# Designing a minibinder for a Streptomyces carrier domain

A binder for this site must cover a patch of small and greasy side chains while satisfying the polar groups scattered among them. The target is a carrier domain-containing protein from Streptomyces, and its largely helical surface mixes alanine, isoleucine, methionine and leucine with serine, asparagine and charged residues. All structures and binding effects here come from computation, not from experiment.

Target sequence: MTPPQSLDDDAGDIMATQLAQAWHMTFGTPPDESSNFYEAGGQSIDAARMASAAAQSLPQVEDLDAHLMTSLLNEERWADVVRSGREFIAQSPRDPDLGTAG

Starting binder, 67 residues: PRRERARRVAEVLERVARRVIRRAKAAGDPDYLEEVFLLYYYFFGSHGFSAEEAAEDFRRFVRKIAA

The predicted pose of the binder on its target:
Amino acid sequence: MTPPQSLDDDAGDIMATQLAQAWHMTFGTPPDESSNFYEAGGQSIDAARMASAAAQSLPQVEDLDAHLMTSLLNEERWADVVRSGREFIAQSPRDPDLGTAG
Amino acid sequence: PRRERARRVAEVLERVARRVIRRAKAAGDPDYLEEVFLLYYYFFGSHGFSAEEAAEDFRRFVRKIAA
């Protein structure tokens, strides 16, 4: 309960930073608000790799990699991918045992 | 619990794979099953499952879409 509460509060920022870094590594340029995954040349395996890389920094957020992979493939703009990821993190239990039963 | 985790991963992959296939067909790309196989291989692997387990679920998916 007490330790890494600040990490949970900043989880959305960590996700966005890590996913942007993965995007940069994959496509050779950082994303901007209007970047589209397919227009950048992305394939489904790129989405899986990028989502997995970003989610490794937040193992306490269950299913984050699945969410980010799906969002990269579905959302038209980078800004929407990031917003969707932040909403997912905000709604997700930080610890499945603590988040469901206490 | 390992079997339940595999089912959840498979459910995500089936949804994503169907989208990949739909997009590939609209673009006239005939090689979509290779892309889907690589997706199964990578994503199951990232969740700690073997290449053999990924291939088994991939074949199950292919049978589903062939029906």
């Amino acid at each position: 309960m007490t330790p890494p509460q600040s990490l949970d509060d900043d989880a959305g920022d960590i996700m966005a930073t890590q996913l942007a870094q993965a995007w940069h590594m994959t496509f050779g340029t950082p994303p901007d608000e209007s970047s589209n995954f397919y227009e950048a040349g992305g394939q489904s395996i790129d989405a899986a790799r990028m989502a997995s890389a970003a989610a490794q920094s937040l193992p306490q957020v269950e299913d984050l990699d699945a969410h980010l992979m799906t969002s990269l493939l579905n959302e038209e703009r980078w800004a929407d991918v990031v917003r969707s990821g932040r909403e997912f993190i905000a709604q997700s239990p930080r610890d499945p045992d603590l988040g469901t039963a206490g | 619990p390992r079997r339940e985790r595999a089912r959840r991963v498979a459910e995500v992959l089936e949804r994503v794979a169907r989208r990949v296939i739909r997009r590939a067909k609209a673009a006239g790309d005939p090689d979509y099953l290779e892309e889907v196989f690589l997706l199964y291989y990578y994503f199951f692997g990232s969740h700690g499952f073997s290449a053999e387990e990924a291939a088994e679920d991939f074949r199950r998916f292919v049978r589903k879409i062939a029906a």

Helices 1 and 2 of the binder face the site. Each trial modifies the incumbent, the best design so far, and is compared with it. Substitutions are always in the binder.

## Trial 1: R19L

R19, in helix 1, rests against target N74 and hydrogen-bonds to it. With leucine here, the design ranks higher and becomes the incumbent. L19 gives up the hydrogen bond but touches both L73 and N74, while binder R23 gains a hydrogen bond to target Y38. Nonpolar contact with L73 probably outweighs an exposed polar bond.

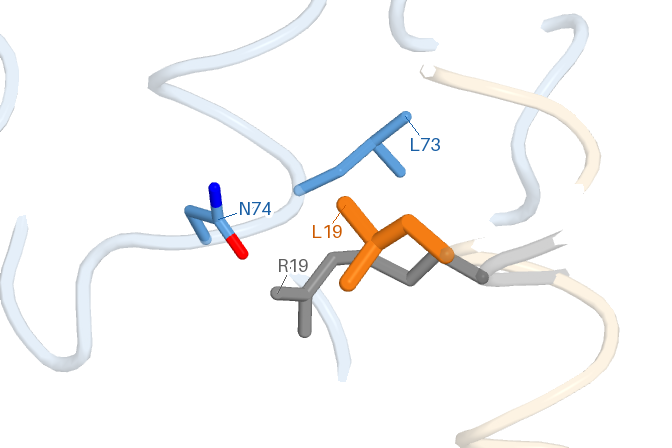
R19L beside target L73 and N74, with the old side chain gray, the new one orange and target residues blue. Only one of the repeated predictions is pictured each time, with dashes for its possible hydrogen bonds; a bond that most other predictions lack is treated as absent in the text.

## Trial 2: L39F

L39, in helix 2, sits against target S44. Phenylalanine underperforms badly in silico, and the complex can no longer be modelled reliably. A rigid ring may be too large for the space beside the serine.

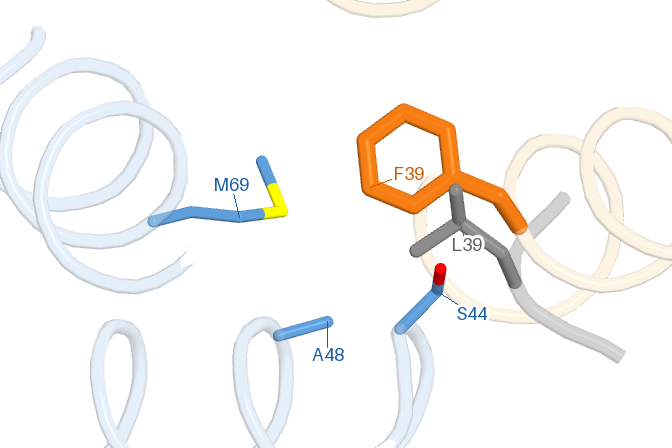
L39F with target S44, A48 and M69.

## Trial 3: V16L

V16, in helix 1, only grazes target M69, T70 and L73. The leucine variant ranks far lower and has no dependable placement on the target. Light contact need not mean spare room: the longer side chain may push the surfaces apart.

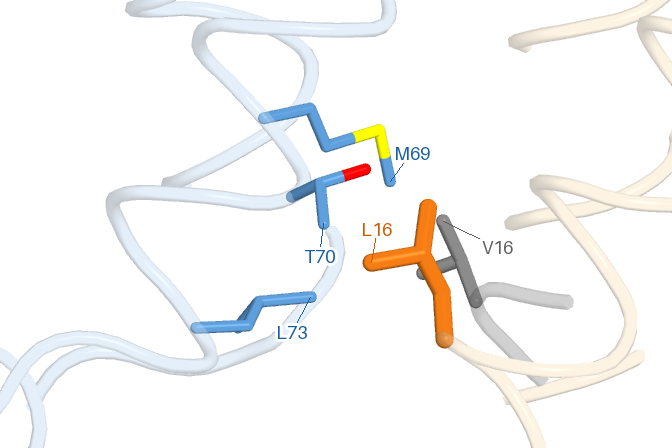
V16L with target M69, T70 and L73.

## Trial 4: V20A

One turn along, V20 brushes target S44 and L73. Shortened to alanine, it gives a design predicted to bind much more weakly. A20 still skims S44 but no longer reaches L73, and binder L19 loses L73 too. The valine seems to support the nonpolar cluster around that target leucine.

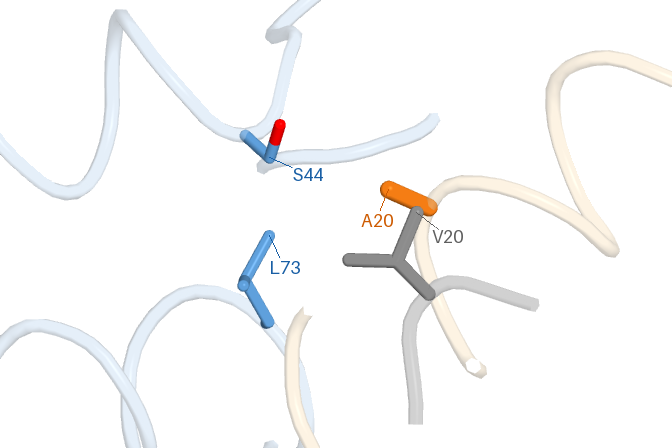
V20A with target S44 and L73.

## Trial 5: V12I

V12, in helix 1, lies against target A66. Isoleucine is inferior by the score. It touches the same alanine, so the contacts do not explain the loss, though the extra carbon gains no new partner.

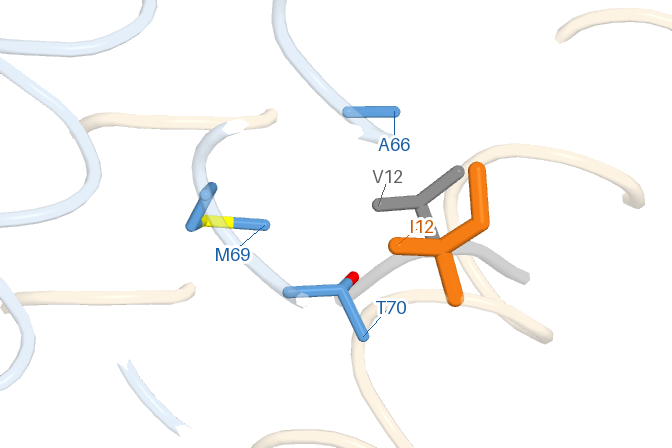
V12I with target A66, M69 and T70.

## Trial 6: L19R, R23F, E35F and F43M

In helix 1, L19 touches target L73 and N74, and R23 leans on and hydrogen-bonds to Y38. In helix 2, E35 hydrogen-bonds to the side chain and backbone of target S44, and F43 covers D65, A66 and M69. Replacing all four ranks far lower, with no credible binding mode. Phenylalanine cannot make the bonds of R23 or E35, but the blame cannot be divided among the substitutions.

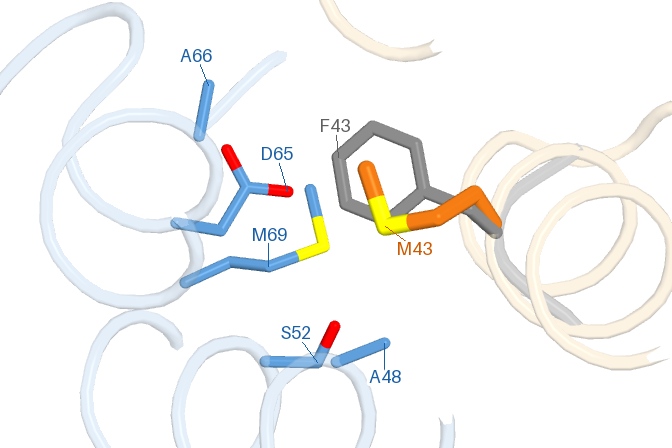
F43M, overlaid on the earlier design's pose, with target A48, S52, D65, A66 and M69.

## Trial 7: R23D

R23 lies along target Y38 and hydrogen-bonds to it. Aspartate is far inferior by the score. D23 still bonds to Y38 but no longer rests against it, and binder L19 loses both L73 and N74. A short, acidic side chain apparently cannot hold this end of the interface together.

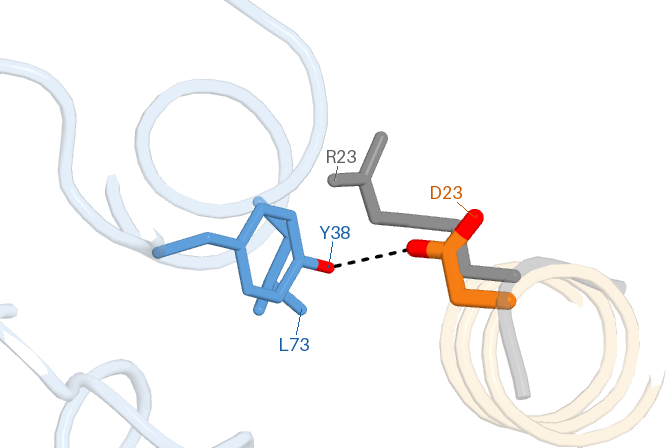
R23D with target Y38 and L73.

## Trial 8: R23N

The same arginine, partner of target Y38, now becomes asparagine. This design underperforms in silico. N23 leaves Y38 and hydrogen-bonds to the backbone of L73, while binder V20 settles against target S44. These gains seem not to repay the lost contact with the tyrosine.

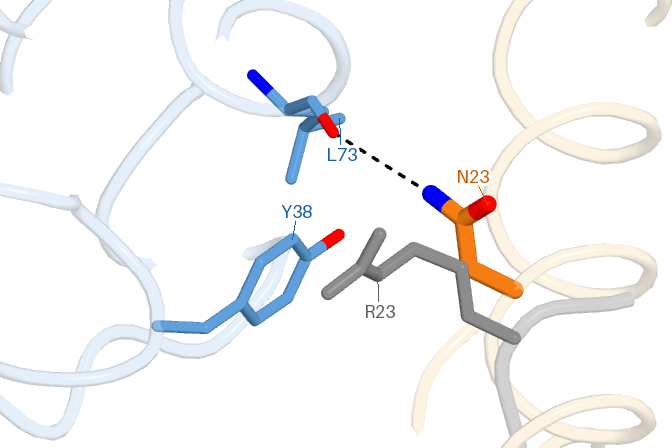
R23N with target Y38 and L73.

## Trial 9: F43W

F43 covers target D65, A66 and M69. With tryptophan, the binder is predicted to bind more tightly, and the substitution is carried forward. W43 keeps those partners and adds A48, although binder R23 loses its hydrogen bond to Y38. The broader indole probably fills more of the space between the target helices.

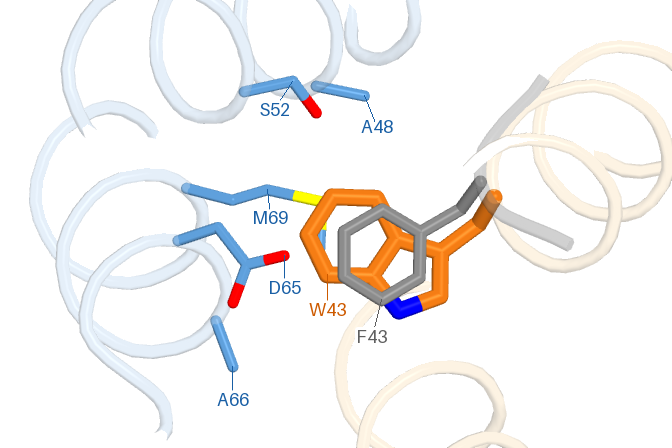
F43W with target A48, S52, D65, A66 and M69.

## Trial 10: A10V

A10, in helix 1, has no lasting contact with the target. Valine ranks about level, so the incumbent stands. V10 also finds no partner, which probably explains the indifference.

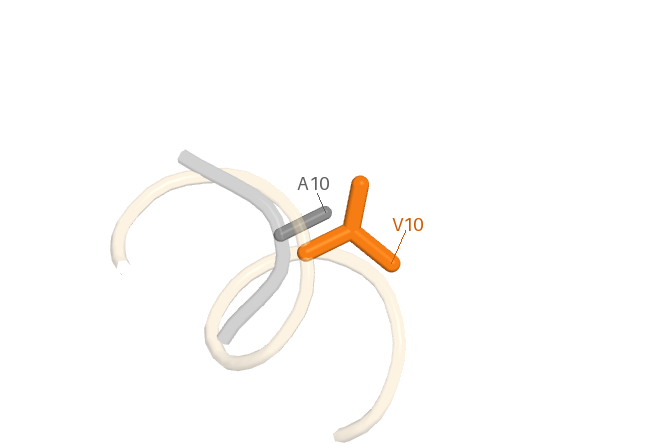
A10V, with no target residue near enough to draw.

## Trial 11: R23M

R23 now rests on target Y38 without a hydrogen bond. Methionine in its place ranks lower. M23 still touches Y38, so the contacts leave the result unexplained. Together with the aspartate and asparagine results, it suggests that arginine's reach and positive charge both help, perhaps because the target is acidic overall.

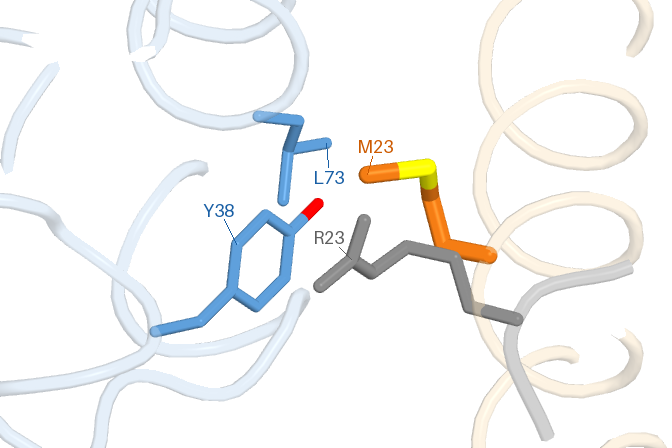
R23M with target Y38 and L73.

## Trial 12: V16A, D31G, L38I and Y42W

In the incumbent, V16 presses on target M69, and the loop residue D31 makes no steady contact. In helix 2, L38 grazes target I45, and Y42 spans I45, A48, R49 and S52. The combination outperforms in silico, and all four substitutions enter the incumbent.

W42 covers the same residues as the tyrosine, I38 sits firmly against I45, and G31 remains out of contact. A16 only skims M69 and L73, while binder V20 now rests on L73. A wider ring at 42 and less bulk at 16 may let the helices seat better, but no substitution is tested alone.

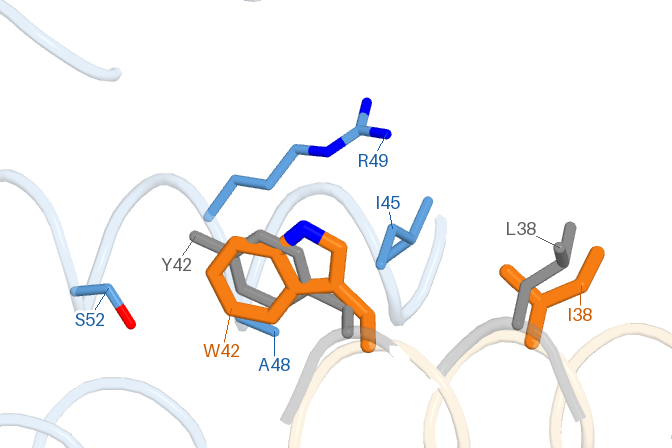
Y42W and L38I with target I45, A48, R49 and S52.

## Trial 13: V12F, L19T, V20Q and R23M

These helix 1 residues touch target A66, N74, L73 and Y38, respectively. The variant is predicted to bind far more weakly, and its position on the target is uncertain. R23M is already unfavorable alone. Crowding at 12 and polar groups at 19 and 20 could add to the loss.

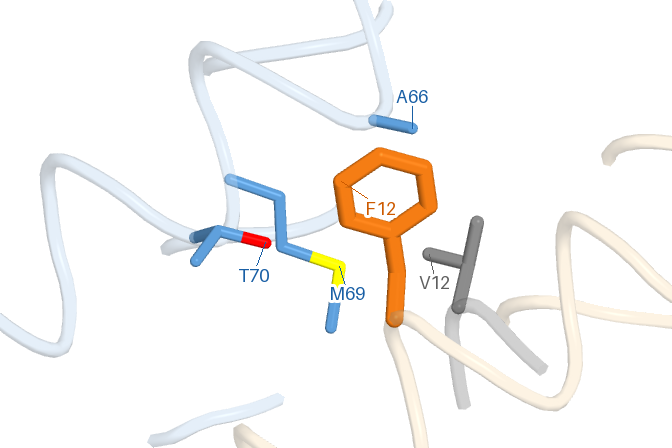
V12F with target A66, M69 and T70.

## Trial 14: L19Q, E35L, W42L and W43P

L19 touches target N74, E35 bonds to S44, and the two tryptophans cover the surface from I45 to M69. The design ranks far lower, with no trustworthy model of the complex. It loses both indoles and the carboxylate, and proline probably disrupts helix 2. Any of these could be responsible.

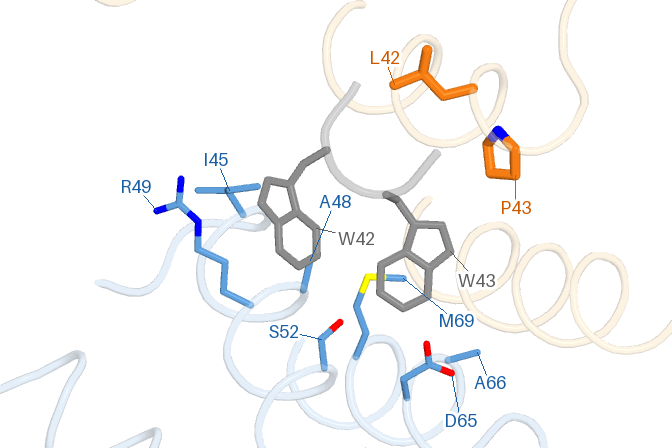
W43P and W42L, overlaid on the earlier design's pose, with target I45, A48, R49, S52, D65, A66 and M69.

## Trial 15: A66N

The binder's own A66, in helix 3, makes no persistent contact with the target. Asparagine is about equivalent by the score and is not kept. N66 likewise stays clear of the interface.

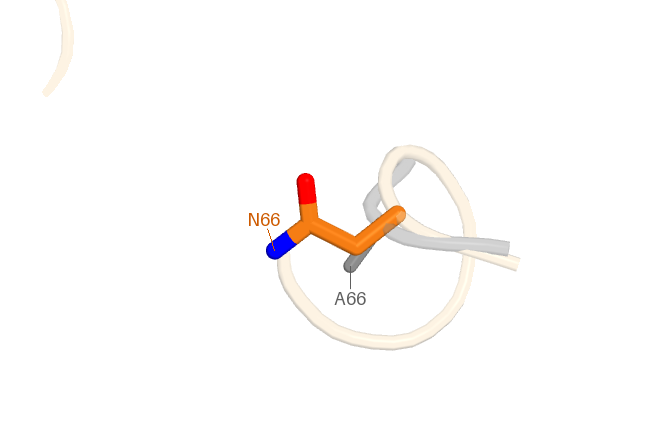
Binder A66N, with no target residue in drawing range.

## Trial 16: A16I, R23P, L39A and H47Y

A16 skims target M69 and L73, R23 rests on Y38, L39 touches S44, and H47, in helix 2, hydrogen-bonds to D65. Changed together, they underperform severely in silico, and no reliable docking emerges. Added bulk at 16 recalls V16L, and proline may distort helix 1, but the individual effects are unresolved.

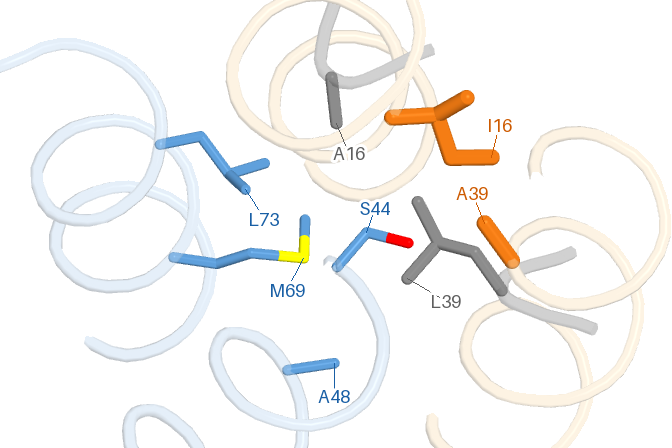
L39A and A16I, overlaid on the earlier design's pose, with target S44, A48, M69 and L73.

## Trial 17: P1S

P1, at the binder's N-terminus, has no steady target partner. Serine leaves the ranking essentially unchanged, and the incumbent stays. S1 forms no lasting contact either.

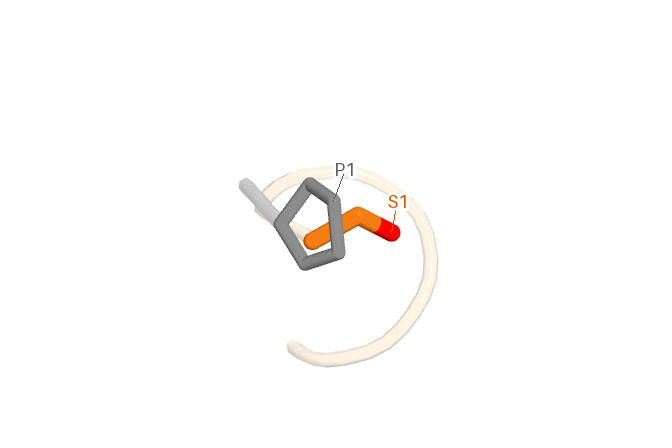
P1S, with no target residue close enough to show.

## What the target wants from a binder

The best design comes from trial 12 and carries V16A, R19L, D31G, L38I, Y42W and F43W. It ranks far higher than the start, and its interface is predicted with confidence.

Final binder: PRRERARRVAEVLERAARLVIRRAKAAGDPGYLEEVFILYYWWFGSHGFSAEEAAEDFRRFVRKIAA

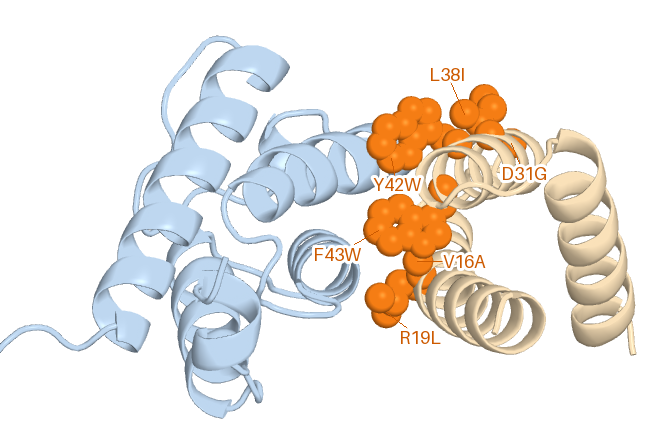
The final complex, with the target pale blue, the binder pale orange and side chains that differ from the start as orange spheres.

On binder helix 2, the predictions favor large aromatics: W43 over target A48, D65, A66 and M69, and W42 over I45, A48, R49 and S52. Beside them, I38 meets target I45 and L39 meets S44. Of the two tryptophans, only W43 is supported by a single substitution. Binder E35 and H47 supply hydrogen bonds to target S44 and D65, though neither is changed alone.

On helix 1, they favor closely sized aliphatic residues: valine at 12 against target A66, a small side chain at 16, leucine at 19 by N74 and valine at 20 against L73. Arginine is preferred at 23, along target Y38.

The models argue against extra bulk at binder positions 12, 16 and 39, trimming 20 to alanine, and short or uncharged residues at 23. Proline within the contact helices is also suspect. The substitutions tried away from the interface, at 1, 10 and 66, make little predicted difference.